Shaping a nanobody against the Prp protease

A face built largely of β-strands poses an awkward chemical problem: greasy side chains lie beside hydroxyls and carboxylates, and a binder must cover the former without stranding the latter. Such was the site on Prp, the ribosomal processing cysteine protease of Bacillota. Every structure and outcome here was computed, and none rests on a binding measurement.

The target sequence was: MISVAITKRNNQYYSILFDGHAGYDDAGYDIVCSAVSVLVLNTINSIEKFTDDAMTTEFVEEDGHIFTTFPESLSEKSQVLLDAMLLGLEEIQKQYGDEYISLLYKEV

The starting nanobody, numbered sequentially rather than by an antibody scheme, was: DVQLQESGGGLVQAGGSLRLSCAASGSISDALLIGWWRQAPGKEREFVARIIGGENEALADSVKGRFTISIDSAENTLALQMNRLKPEDTAVYYCFAVEESPYWGQGTQVTVSS

Predicted structure:
Amino acid sequence: MISVAITKRNNQYYSILFDGHAGYDDAGYDIVCSAVSVLVLNTINSIEKFTDDAMTTEFVEEDGHIFTTFPESLSEKSQVLLDAMLLGLEEIQKQYGDEYISLLYKEV
Amino acid sequence: DVQLQESGGGLVQAGGSLRLSCAASGSISDALLIGWWRQAPGKEREFVARIIGGENEALADSVKGRFTISIDSAENTLALQMNRLKPEDTAVYYCFAVEESPYWGQGTQVTVSS
């Protein structure tokens, strides 16, 4: 099961945790893993490319682990990009079900 | 802000067992992610086991069936039960947690002799 955890602080995005590690599953898992990872990475890369917002990202390649933190206020551009990412993730979960993708939302 | 302290490492013969514990200053059951990574001499740090959202467990293929990860809410500790240990399991084992930020422990040495 692929896991994405999103945290907010004071109604603003604070962190994203992507964990695609769980060993090999069926072809449906591979498809969902690819779709989720592209959405997360494209969003992170877009924030880095198109904004000056502070962001730190940790990659653990063998674990399929990505952790990104936004330590300061986010621009409206970043908020829209993150909202679009969540929209896509929620549609993937709706299409494939909770056994393929877990979305966790937490206020911190 | 969160402090992580590992314990339970040591020297053990192949086929033996060890139980690692990680004590945290914050609530372990509320962590987004908590788990164990290890680093053998001259190698990169590698994933061992983790729990996301207090319930979503995963273990590395190399330890499945031998290791068990668990949270002890009463003691506020993360545990790693390691059974049927092999010399290849020799490493420094690190507790890792993600709450509002990522935190690493100092590590505990596990040595498995043949």
């Amino acid at each position: 099961m692929i896991s994405v955890a999103i945290t907010k602080r004071n109604n603003q995005y604070y962190s994203i945790l992507f964990d695609g590690h769980a060993g090999y599953d069926d072809a449906g898992y591979d498809i969902v893993c690819s779709a989720v990872s592209v959405l997360v990475l494209n969003t992170i890369n877009s924030i880095e490319k198109f904004t000056d917002d502070a962001m730190t990202t940790e990659f653990v390649e063998e674990d399929g682990h990505i952790f990104t933190t936004f330590p300061e206020s986010l621009s409206e551009k970043s908020q829209v990009l993150l909202d679009a990412m969540l929209l896509g993730l929620e549609e993937i979960q709706k299409q494939y079900g909770d056994e393929y993708i877990s979305l966790l939302y937490k206020e911190v | 802000d969160v402090q992580l302290q590992e314990s339970g490492g040591g020297l053990v013969q192949a086929g033996g067992s060890l139980r690692l514990s990680c004590a945290a200053s914050g609530s372990i059951s509320d962590a987004l992610l908590i788990g164990w990574w290890r680093q053998a001499p001259g190698k990169e740090r590698e994933f061992v086991a983790r729990i996301i959202g207090g319930e979503n467990e995963a273990l590395a293929d190399s330890v499945k069936g031998r290791f068990t990860i668990s949270i002890d809410s009463a003691e506020n500790t993360l545990a790693l039960q390691m059974n049927r240990l092999k010399p290849e399991d020799t490493a420094v084992y690190y507790c890792f947690a993600v709450e509002e930020s990522p935190y690493w422990g100092q590590g505990t040495q596990v040595t498995v002799s043949s």

At the outset, binder L32 and L33 in CDR1 lay against target T7 and L17, binder R50 in CDR2 formed a salt bridge with target D19, and CDR3 reached target H65 and F67. Each mutant was built on, and compared with, the best design so far, the incumbent.

Changing L to M at position 33 in CDR1 gave a predicted gain. Methionine kept the leucine's contact with target L17 and added target H65, probably because its flexible, unbranched chain could reach further. This mutant became the incumbent.

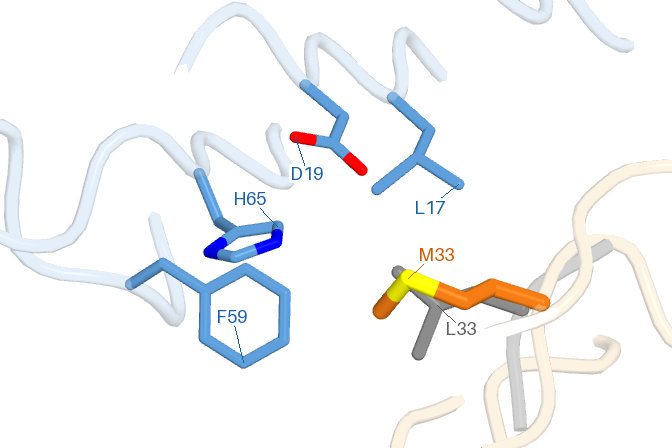
L to M at position 33 near target L17, D19 and H65, with the old side chain gray, the new one orange and target residues blue. Only one of the repeated predictions is pictured each time, with dashes for its possible hydrogen bonds; only those that persist from model to model count as bonds in the text.

G to F at position 53 in CDR2, with V to I at position 98 in CDR3, outperformed the incumbent in silico, and both were kept. Glycine had only grazed target L104, whereas phenylalanine spread over target A5, T7, L104, Y105 and K106. Isoleucine, like valine, rested on target F67. Elsewhere, binder I52 and N56 settled against target L104, while binder D30, L32 and N56 lost their links to target K106, T7 and S3, respectively. The ring is the likelier contributor, though neither mutation was tested alone.

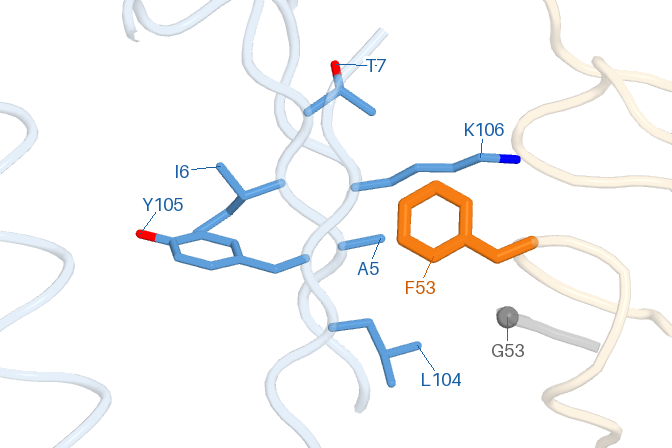
G to F at position 53, with target A5, T7, L104, Y105 and K106.

R to L at position 50 and I to W at position 52, both in CDR2, produced a large predicted loss, and the mutant could not be placed reliably on the target. Leucine could not replace the salt bridge to target D19, and tryptophan may have been too bulky where isoleucine had met target L17 and L104. Either could have been responsible.

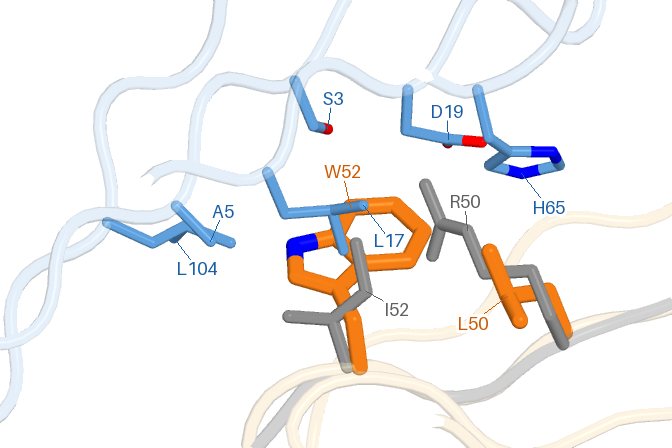
R to L at position 50 and I to W at position 52, laid onto the earlier pose near target L17, D19 and L104.

E to D at position 100 in CDR3 was predicted to be neutral and was not kept. Both acids merely brushed target F67 and T69, so shortening the chain presumably had little to disturb.

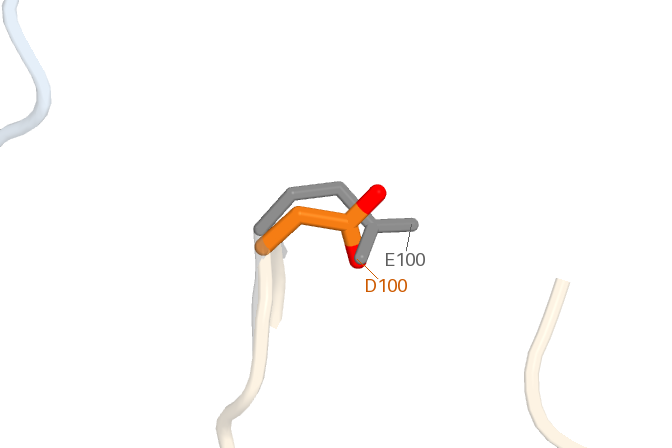
E to D at position 100, with no target residue close enough to draw.

N to F at position 56 in CDR2 likewise made no appreciable predicted difference. The ring leaned on target L104 as asparagine had and found no new partner, so the incumbent stood.

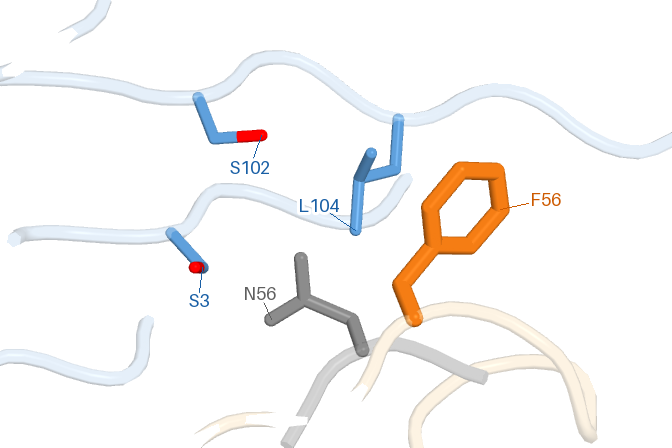
N to F at position 56, with target S3, S102 and L104.

N to R at position 56 underperformed in silico. Arginine retained target L104 and even added a hydrogen bond to target S102, so the contacts did not explain the loss.

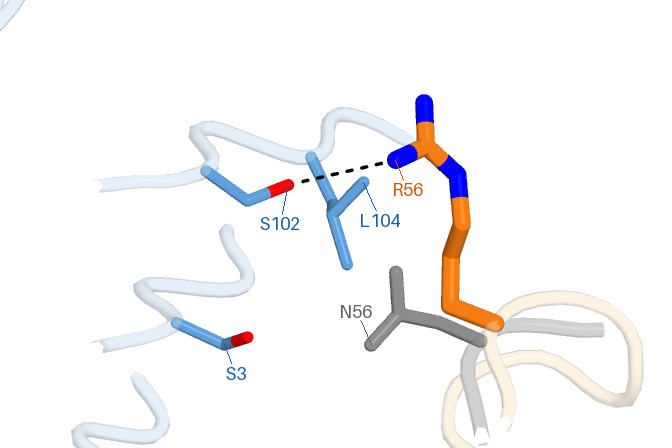
N to R at position 56, with target S3, S102 and L104.

Pairing L to V at position 32 in CDR1 with N to E at position 56 was predicted to be beneficial, and both were carried forward. Valine preserved the contacts leucine by then made with target L17 and F67. Glutamate kept target L104, reached target M1, and hydrogen-bonded to target S3 and S102. A carboxylate on a long stem plausibly suited these hydroxyls beside a greasy patch, although the gain belonged to the pair.

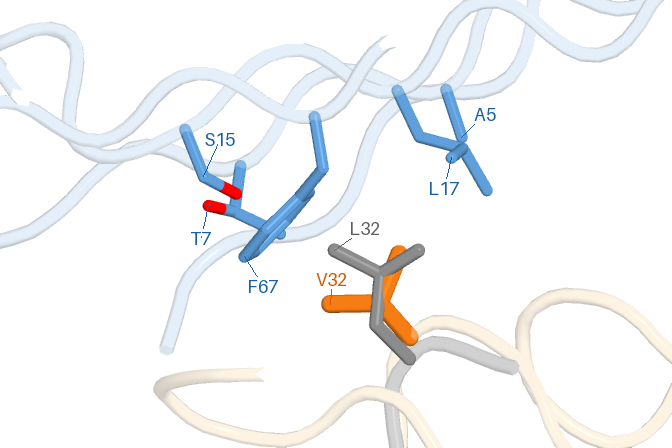
L to V at position 32, with target T7, L17 and F67.

With F to T at position 53 came a large predicted loss and no trustworthy binding pose. Threonine presumably could not cover the surface from target A5 to K106 as the ring had. Glycine had been tolerated in an earlier background, however, so lost bulk may not be the whole explanation.

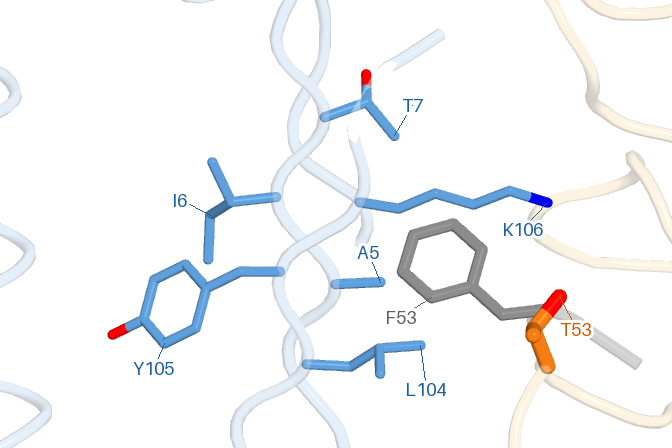
F to T at position 53, with target A5, T7, L104 and K106.

I to F at position 52, with S to R at position 101 in CDR3, was predicted to be strongly deleterious. Phenylalanine added target S3 and A5 to L17 and L104, while position 101 traded a glancing contact with target F67 for one with target E58. Binder I98 gained target L17, but binder F53 lost target Y105, binder E56 lost target M1, and binder W37 lost its hydrogen bond to target D63. The ring may have crowded its neighbours, though the arginine could not be excluded as a cause.

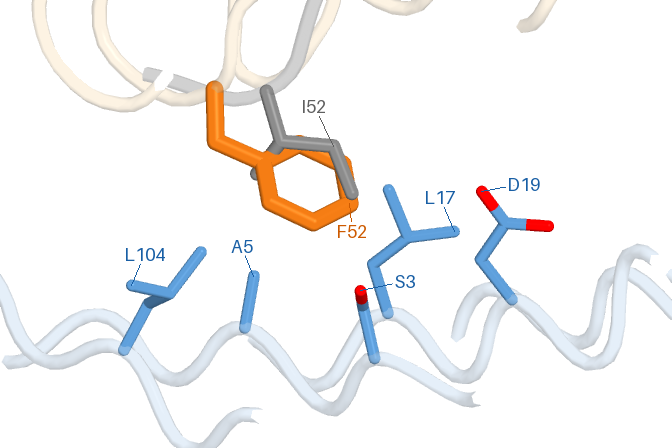
I to F at position 52, with target S3, A5, L17 and L104.

F to Y at position 53 resulted in a predicted loss. Tyrosine hydrogen-bonded to target S15, and binder E55 gained a salt bridge to target K106, but the ring left target Y105, and binder I52 and E56 both came off target L104. Accommodating the hydroxyl apparently cost more in packing than it returned.

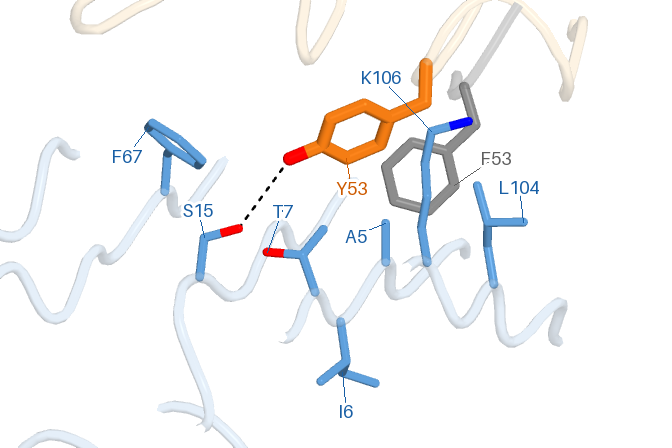
F to Y at position 53, with target A5, T7, S15, L104 and K106.

S to G at position 29 in CDR1 and F to T at position 96 in CDR3 together left the prediction essentially unchanged, and neither was kept. A backbone hydrogen bond to target K106 faded to a light touch at position 29, and threonine lost the phenylalanine's marginal contact with target H65. Both positions seemed peripheral.

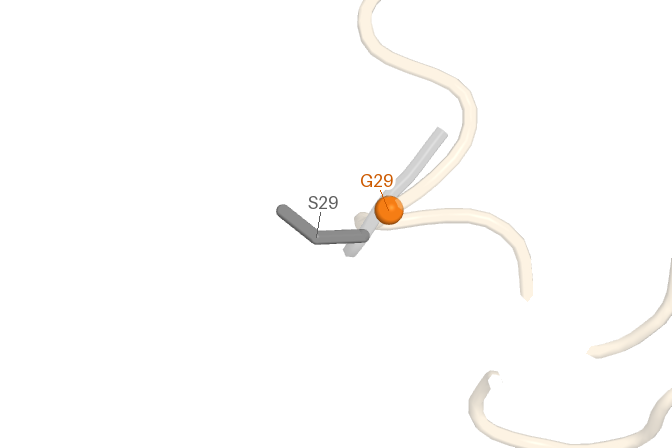
S to G at position 29, with no target residue close enough to draw.

I to L at position 98 performed on a par with the incumbent in silico and was set aside. Leucine added target L17 to F67, and binder I52 picked up target D19, yet either aliphatic isomer seemed adequate.

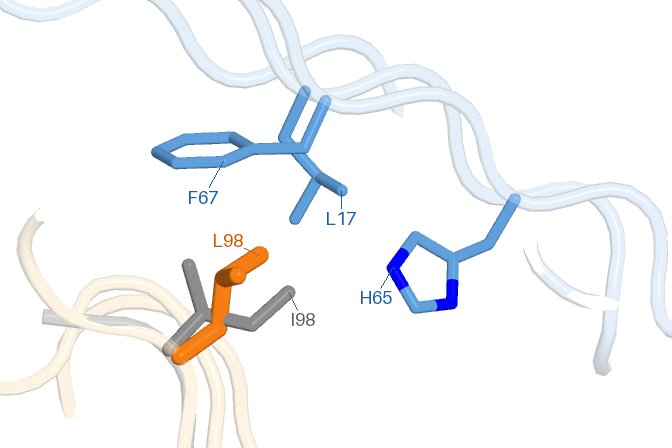
I to L at position 98, with target L17, H65 and F67.

P to G at position 102 in CDR3 brought a predicted gain and became the incumbent. Proline had rested against target E58. Glycine made a backbone hydrogen bond to it, and binder S101 hydrogen-bonded to it as well, although binder W37 lost its bond to target D63. Removing proline frees a backbone NH and loosens the loop, which probably helped it engage the carboxylate.

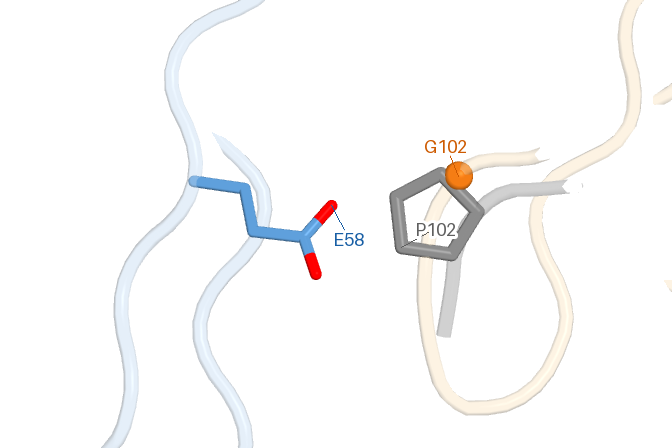
P to G at position 102, with target E58.

R to D at position 50 underperformed severely in silico. Arginine had bridged to target D19 and hydrogen-bonded to target S3, whereas aspartate set one negative charge beside another. The pose shifted, separating binder E56 from target S3 and binder F96 from target V60. This single mutation suggested that the charge pairing helped anchor the interface.

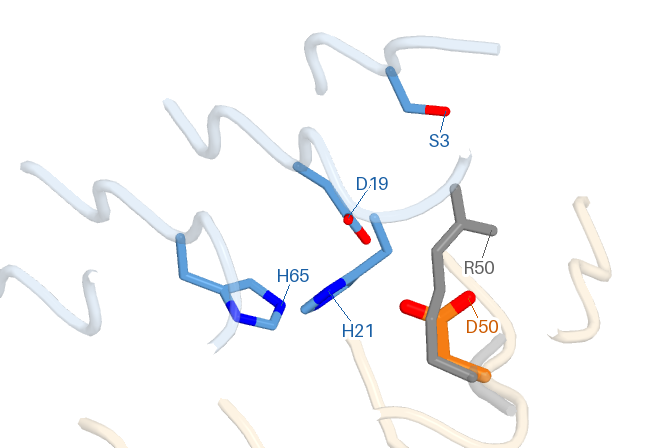
R to D at position 50, with target S3, D19, H21 and H65.

E to D at both positions 56 and 100 was predicted to be deleterious. Binder D56 retained target L104 but lost target M1 and the hydrogen bonds to target S3 and S102, while position 100 still only skimmed target F67 and T69. Since the latter mutation had earlier been neutral alone, the shorter reach at position 56 was the probable cause.

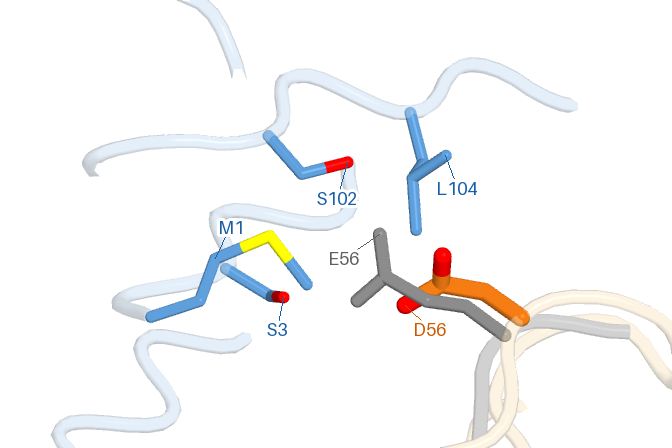
E to D at position 56, with target M1, S3, S102 and L104.

For L to D at position 59 in CDR2, the predicted effect was negligible, and the incumbent stayed. Leucine had no persistent partner and aspartate only just reached target A22, consistent with a position on the rim.

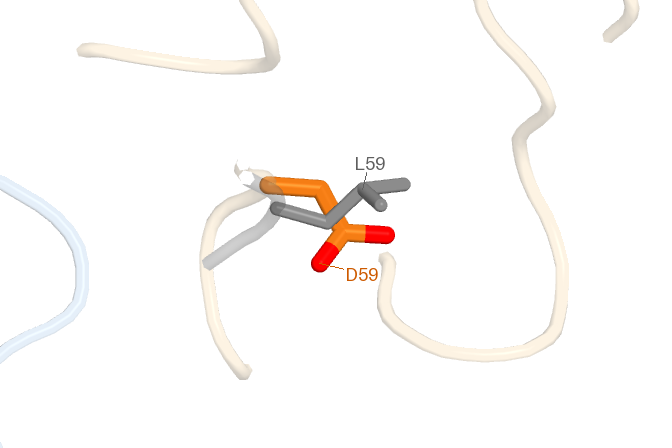
L to D at position 59, with no target residue close enough to draw.

R to Q at position 50, combined with I to F at position 52, led to a large predicted loss. Glutamine hydrogen-bonded to target D19 but could not form the salt bridge. Phenylalanine again added target S3 and A5, and binder I98 gained target L17, while binder E56 lost target M1, S3 and S102. Lost charge and crowding were both plausible causes, and this mutant could not separate them.

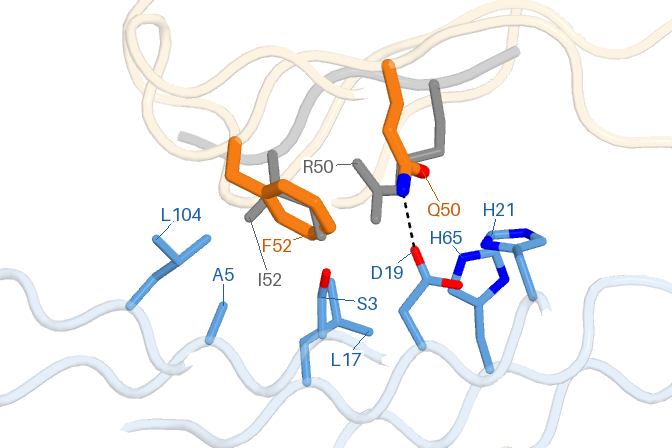
R to Q at position 50 and I to F at position 52, with target S3, A5, L17, D19 and L104.

The best design overall carried V32, M33, F53, E56, I98 and G102. It far outperformed the starting nanobody in silico, with a confidently predicted interface.

Its sequence was: DVQLQESGGGLVQAGGSLRLSCAASGSISDAVMIGWWRQAPGKEREFVARIIFGEEEALADSVKGRFTISIDSAENTLALQMNRLKPEDTAVYYCFAIEESGYWGQGTQVTVSS

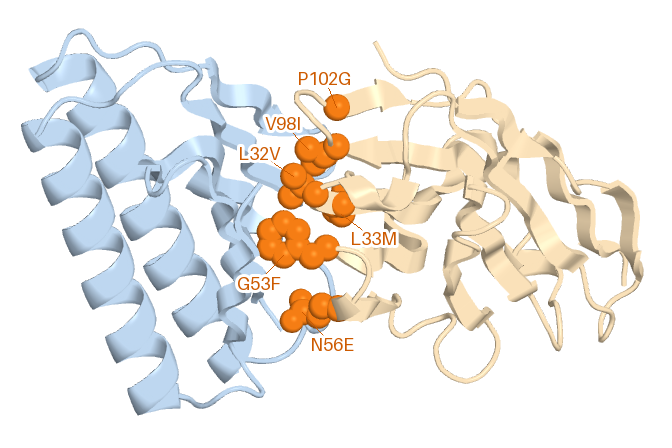
The final complex, with the target pale blue, the binder pale orange and side chains that differ from the start as orange spheres.

For this target, the predictions favor an interface centred on CDR2: arginine at binder position 50 against target D19, isoleucine at 52 on target L17 and L104, phenylalanine at 53 across target A5, T7 and L104 to K106, and glutamate at 56 reaching target S3 and S102. Around this core they favor methionine at binder position 33 and aliphatic residues at 32 and 98 to cover target L17, H65 and F67, and glycine at 102 to offer its backbone to target E58. Binder positions 29, 59, 96 and 100 appeared tolerant of the mutations tried.

They argue against an acid at binder position 50, threonine or tyrosine at 53, and arginine or probably aspartate at 56. Neutral residues at 50 and aromatics at 52 also look risky, though these were tested only alongside other mutations. An added hydrogen bond or contact did not by itself ensure a predicted gain, particularly when it came at the expense of the neighbours' packing.